# Minibinder variants against an acyl-CoA thioesterase

The binder covered an exposed strand of the acyl-CoA thioesterase from Acidobacteriota bacterium, together with the loop following it and a neighbouring helix. This surface offered backbone groups for pairing, a row of charged side chains and a hydrophobic patch. All structures and binding effects described here were computed rather than measured.

Target sequence: MTARFRFRHEETVRFRDLDALGHVNNAVYLTYFESARIAYWLHTTKRTGLGALDMILARAEIDFRSPLAYGESVEVSVGATSLGRSSFVLEADMHERATARLVAESKKVLVHYDFAAGRSAPLPDALRALILEQDPEVA

Starting binder sequence: HSEEDLENTRVKIIVERVDGKSLVRVIVRDDEGVIEMEAEYPGVVETAEQFLDKALEVVKRLLKTLDPRQRRRVLAALRRRYGGRVASLQ

Predicted structure:
């Protein structure tokens, strides 16, 4: 399986992910993307927890391509695709593992935010360096 | 309904933060073309559950403004692609 991004995160559809009619709950896709984003963030920033996150979500896109069924597993690949002055873009692809079928795509714009000042702030140089270390193609 | 019908239908949801509100856009593409729906929604999206709830609330509101043919297309696309929670939109 050839993914666009280096960081990978796996999820398996569980019984609890089904609605009362046995269909995969639509929120499950978004939960898998969010789990993958958090894992990417902790890995890339070398943090051990979610404390003191000075980022806000400015934009999120989800493109739903094909449904998931019970018992299927997915691999979510995540990478930074753009670095701005105060923001960066994370993209993620969700593929079903057995067939490599593209299940969904995600794009999120995250903005560094100074909550004390109530406005965006430039990305710290240290954070930019960690993102570039993880995803050097973004440069 | 054939697997080709499923492959030809796409659903995209976009949420963008604008001036302390969320701009929500839902785009459905099928063999008859594209239906785009959008509205502003109070509040800020922080989680996957909030994102989906906001998108579905926008769809519920906008379905009332679509003609019956467009409404059926949107509901069919969402139902075929994303299951259970779509049934509550009818």
């Amino acid at each position: 399986m050839t993914a666009r991004f280096r960081f990978r995160h796996e999820e398996t559809v569980r019984f609890r992910d089904l609605d009362a009619l046995g269909h995969v709950n639509n929120a499950v896709y978004l939960t898998y993307f969010e789990s993958a984003r958090i894992a990417y963030w902790l890995h890339t920033t070398k943090r051990t927890g979610l404390g003191a996150l000075d980022m806000i979500l400015a934009r999120a896109e989800i493109d739903f391509r094909s449904p998931l069924a019970y018992g299927e597993s997915v691999e979510v690949s995540v990478g930074a695709t753009s670095l701005g002055r105060s923001s960066f873009v994370l993209e993620a692809d969700m593929h079903e593992r057995a067939t490599a079928r593209l299940v969904a795509e995600s794009k999120k714009v995250l903005v560094h935010y100074d909550f004390a000042a109530g406005r965006s702030a430039p990305l710290p140089d240290a954070l930019r360096a960690l993102i570039l270390e993880q995803d050097p193609e973004v440069a | 309904h054939s697997e080709e019908d499923l492959e030809n239908t796409r659903v995209k949801i976009i949420v963008e933060r604008v001036d302390g509100k969320s701009l929500v856009r839902v785009i459905v593409r099928d063999d008859e073309g594209v239906i785009e729906m959008e509205a502003e929604y109070p509040g800020v999206v922080e989680t996957a559950e909030q994102f989906l709830d906001k998108a579905l609330e926008v769809v519920k509101r906008l379905l009332k403004t679509l003609d019956p043919r467009q409404r059926r297309r949107v509901l069919a696309a969402l139902r075929r692609r994303y299951g259970g929670r779509v049934a509550s939109l009818q």

In the starting model, binder Val11, Ile13, Val15 and Arg17 formed backbone hydrogen bonds with target Phe64, Ile62, Ala60 and Ala58, respectively. Binder Arg10, Lys12 and Glu16 made salt bridges to target Asp63, Glu61 and Arg59. The binder's second helix met the target helix, while its third lay against target Asn26 and Phe64.

Round 1. Tyr82Leu, in the binder's third helix, was predicted to strengthen binding and became the running best. Leucine kept tyrosine's packing against target Asn26 and Phe64, although a hydrogen bond from its backbone to Asn26 was missing in this model. Binder Val11 and Arg81 gained contact with target Phe64, and binder Phe51 shifted from target Ile62 to Leu57. Removing the bulky ring may have let its neighbours settle around Phe64.

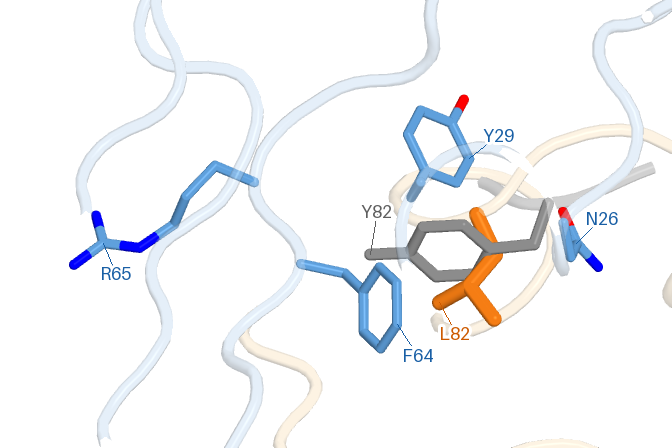
Tyr82Leu, with the old side chain gray, the new one orange, and target Asn26, Tyr29, Phe64 and Arg65 blue. Dashes in these pictures mark polar contacts in a single prediction; the text goes by what most predictions agree on, which may be fewer bonds.

Round 2. Gly84Arg, in the fourth helix, left predicted affinity about the same and was not kept. Arginine rested against target His23, which glycine had only grazed, and binder Arg85 gained a hydrogen bond to target Asn25. Losses elsewhere, including binder Leu82's contact with target Asn26, may have offset these gains.

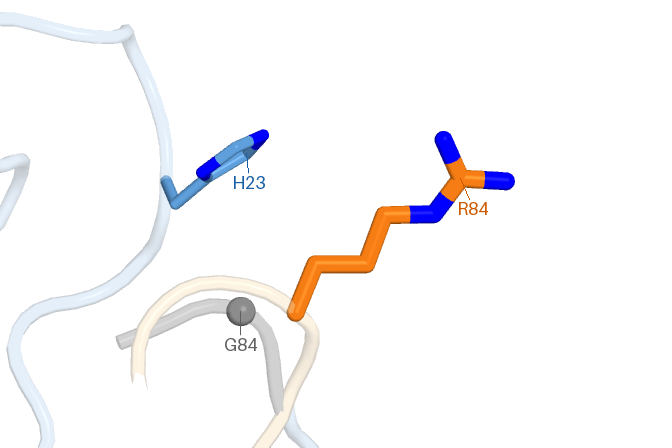
Gly84Arg beside target His23.

Round 3. Arg85Lys, in the same helix, had little effect on predicted binding, so arginine stayed. Its salt bridge to target Asp19 gave way to hydrogen bonds from lysine to the backbone of target Asn25 and Asn26, with packing on both and on Tyr29. One set of polar contacts apparently substituted for another.

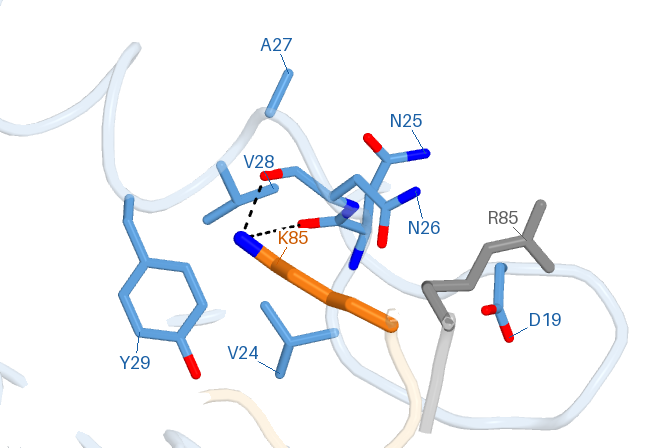
Arg85Lys with target Asp19 and the stretch from Val24 to Tyr29.

Round 4. Arg81Phe, in the third helix, greatly increased predicted affinity and was carried forward. Arginine had touched target Phe64 and Arg65 and hydrogen-bonded to the latter's backbone. Phenylalanine gave up that bond but lay across target Phe64, Arg65, Ser66 and Pro67, and binder Arg80 also reached Pro67. Binder Phe51 exchanged target Leu57 for Leu30 and Ile62. The flat, nonpolar ring probably suited the target's phenylalanine and proline, and removing a positive charge near Arg65 may also have helped.

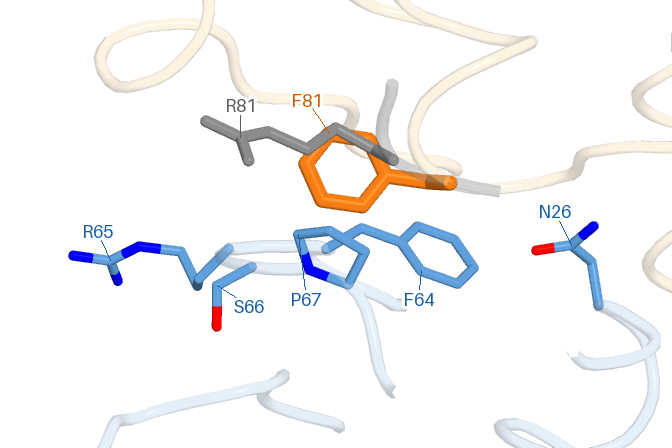
Arg81Phe, with the old binder laid onto the new pose, beside target Asn26 and Phe64 through Pro67.

Round 5. Leu52Ile, in the second helix, was expected to bind about as well as the running best and was set aside. Contact moved from target Asn26 and Ala27 to Leu30, seemingly an even trade along the target helix.

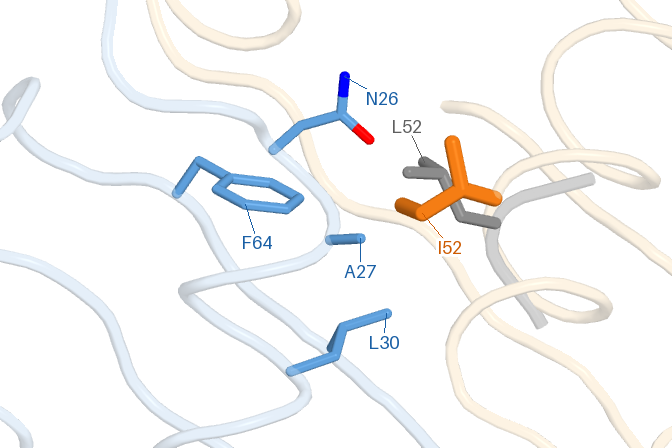
Leu52Ile with target Asn26, Ala27, Leu30 and Phe64.

Round 6. Ile13Asn, in the first strand, was predicted to weaken binding, and isoleucine was retained. The backbone hydrogen bond to target Ile62 survived, but packing against target Phe64 disappeared. A polar amide was probably a poor replacement for a hydrocarbon side chain beside that ring.

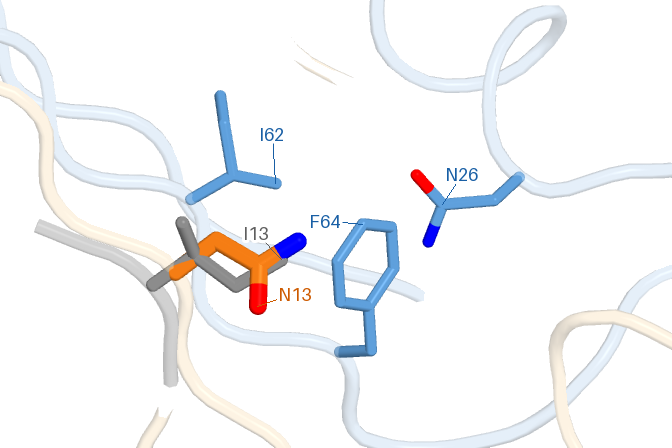
Ile13Asn with target Asn26, Ile62 and Phe64.

Round 7. Val15Gln, further along that strand, left predicted affinity essentially unchanged and was dropped. Both residues met target Ala60 through backbone hydrogen bonding, which did not depend on either side chain.

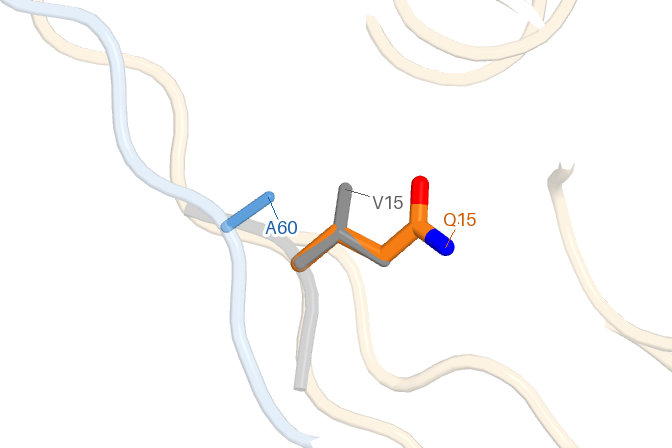
Val15Gln beside target Ala60.

Round 8. Val15Met made no clear difference to predicted binding, so valine remained. Methionine preserved the bond to target Ala60 and reached target Leu57. Binder Ile13 gained packing with target Ile62 while binder Glu16 lost packing with target Arg59, with no evident net benefit.

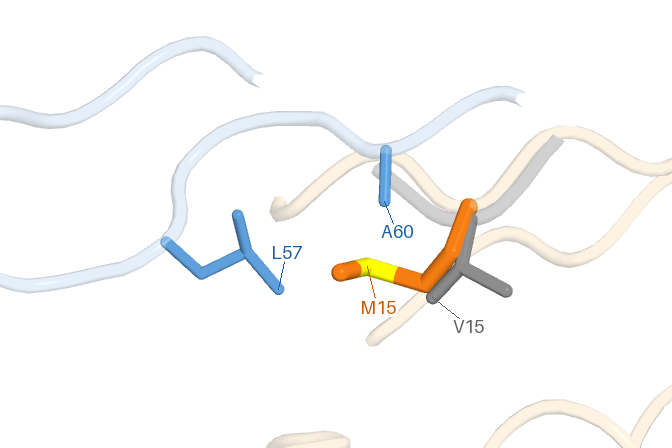
Val15Met with target Leu57 and Ala60.

Round 9. Arg17Asn, at the end of the paired stretch, was expected to give a stronger binder and joined the running best. Arginine's packing against target Ile56 and Ala58 was lost, but backbone pairing with Ala58 held, and asparagine added a hydrogen bond to the backbone of target Leu57. The short amide may have matched this exposed backbone better than a long, flexible, charged side chain.

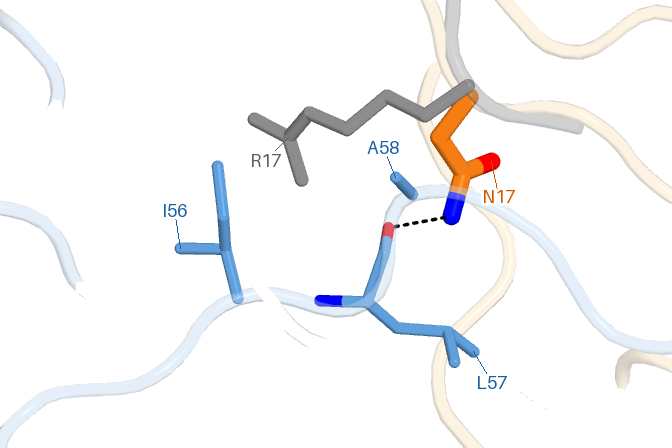
Arg17Asn with target Ile56, Leu57 and Ala58.

Round 10. Leu82Gln, in the third helix, scarcely altered predicted affinity and was not adopted. Glutamine still touched target Asn26, but lacked the backbone hydrogen bond that leucine made to it in the running best. Tolerance of a polar residue suggested that round 1 owed more to removing tyrosine than to leucine's hydrophobicity.

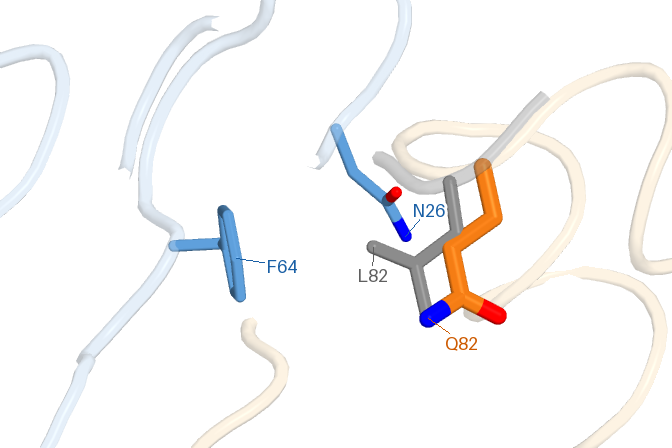
Leu82Gln with target Asn26 and Phe64.

Round 11. Val15Met, now tried alongside binder Asn17, again left predicted binding about level and was not kept. It retained the bond to target Ala60 and added packing with target Leu57. No contact was lost elsewhere this time, suggesting that the extra packing was worth little.

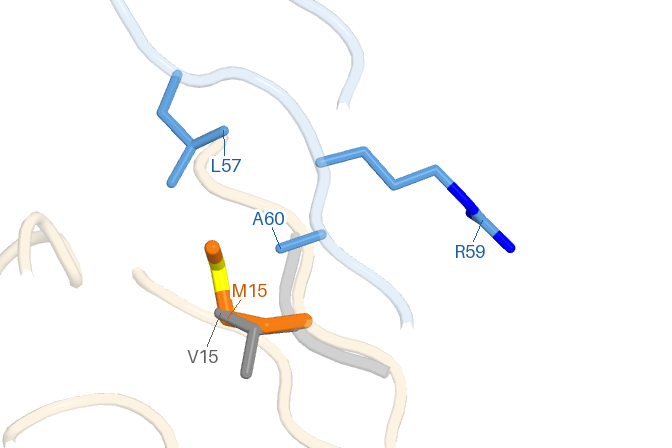
Val15Met with target Leu57, Arg59 and Ala60.

Round 12. Glu16Asp, in the first strand, was predicted to be roughly neutral, and glutamate stayed. The shorter acid preserved both the packing and the salt bridge with target Arg59. Binder Phe51 also picked up contact with target Glu61, without apparent benefit.

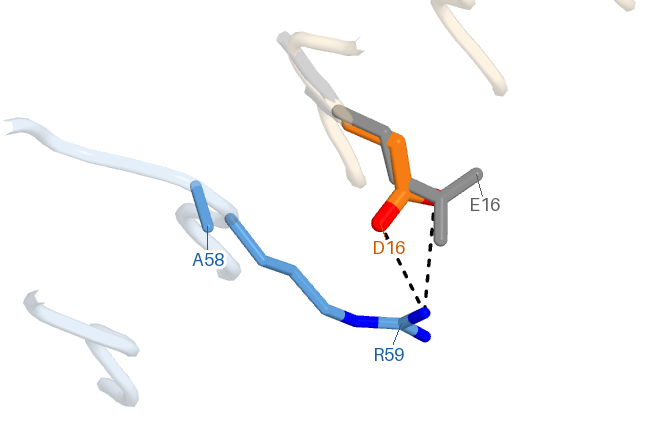
Glu16Asp with target Ala58 and Arg59.

Round 13. Phe51Val, in the second helix, gave similar predicted affinity and was not carried forward. Phenylalanine had spanned target Leu30, Ala60 and Ile62, whereas valine reached only Leu30. The contacts did not explain why this loss was tolerated.

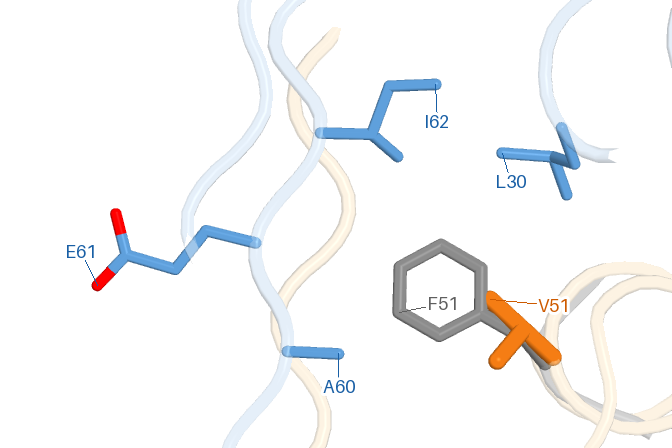
Phe51Val with target Leu30, Ala60, Glu61 and Ile62.

Round 14. Glu16Lys left expected binding strength about where it was, and the running best stood. Reversing the charge removed the salt bridge to target Arg59, and lysine only brushed that residue and Ala58. The bridge probably contributed little, as is common where water competes for charged groups.

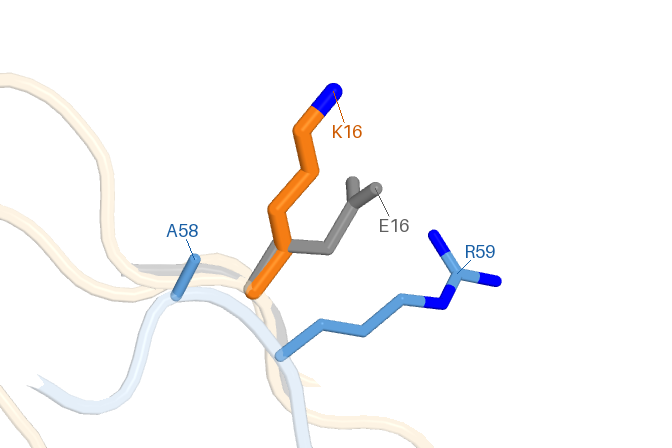
Glu16Lys with target Ala58 and Arg59.

Round 15. Glu46Ala, in a binder loop, had no appreciable effect on predicted affinity and was set aside. Glutamate had made only marginal contact with target Leu57, and alanine made no consistent contact, as befitted a peripheral position.

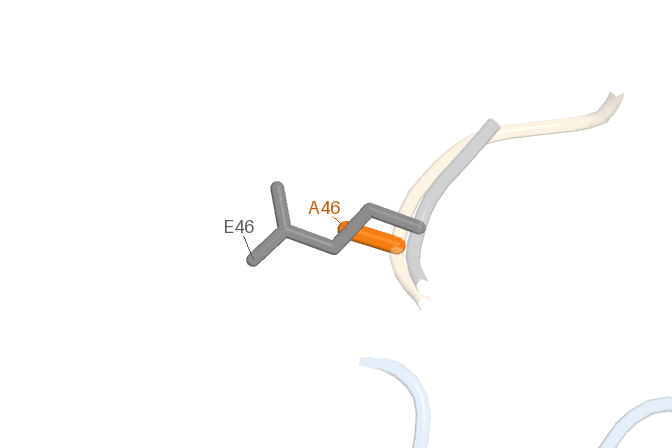
Glu46Ala, with no target residue near enough to be drawn.

Round 16. Phe81Arg, in the third helix, decreased predicted affinity, so phenylalanine was kept. Arginine still touched target Phe64 and Arg65 and recovered the hydrogen bond to Arg65's backbone, but lost Ser66 and Pro67. Binder Arg80 also lost target Pro67. This reversal supported the inference that covering the loop mattered more than that hydrogen bond.

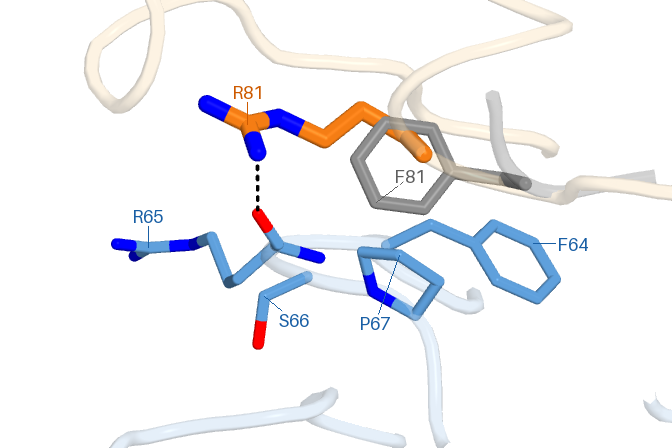
Phe81Arg with target Phe64, Arg65, Ser66 and Pro67.

The best design overall carried Arg17Asn/Arg81Phe/Tyr82Leu. It was expected to be a much stronger binder than the starting design, and its interface was modelled with confidence.

Final binder sequence: HSEEDLENTRVKIIVENVDGKSLVRVIVRDDEGVIEMEAEYPGVVETAEQFLDKALEVVKRLLKTLDPRQRRRVLAALRRFLGGRVASLQ

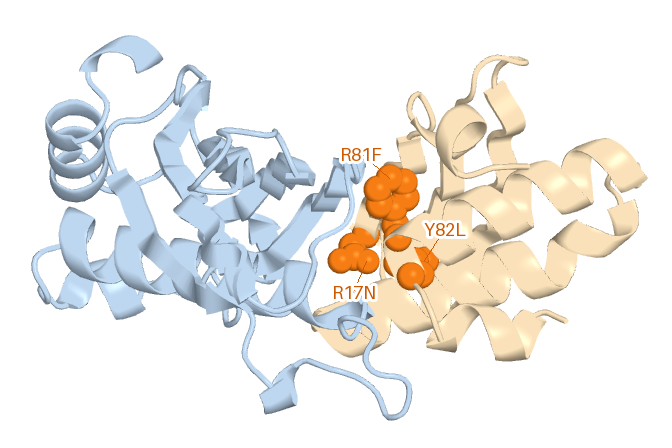
The whole final complex, with the target pale blue, the binder pale orange and the Arg17Asn/Arg81Phe/Tyr82Leu side chains as orange spheres.

The predictions favored a binder strand paired with target Ala58 through Phe64, with nonpolar side chains gathered around Phe64. The clearest preferences were for phenylalanine at binder position 81, covering the target loop through Pro67, and hydrophobic isoleucine at 13. They also favored asparagine at binder position 17, bonding to the target backbone, and something smaller than tyrosine at 82, where leucine and glutamine performed alike.

Binder positions 15, 16, 46, 51, 52, 84 and 85 tolerated the changes tried, so extra contacts alone were a poor guide to predicted affinity. The salt bridges from binder Arg10 and Lys12 persisted but were never tested. The predictions favored avoiding asparagine at binder position 13, arginine at 17 or 81, and tyrosine at 82.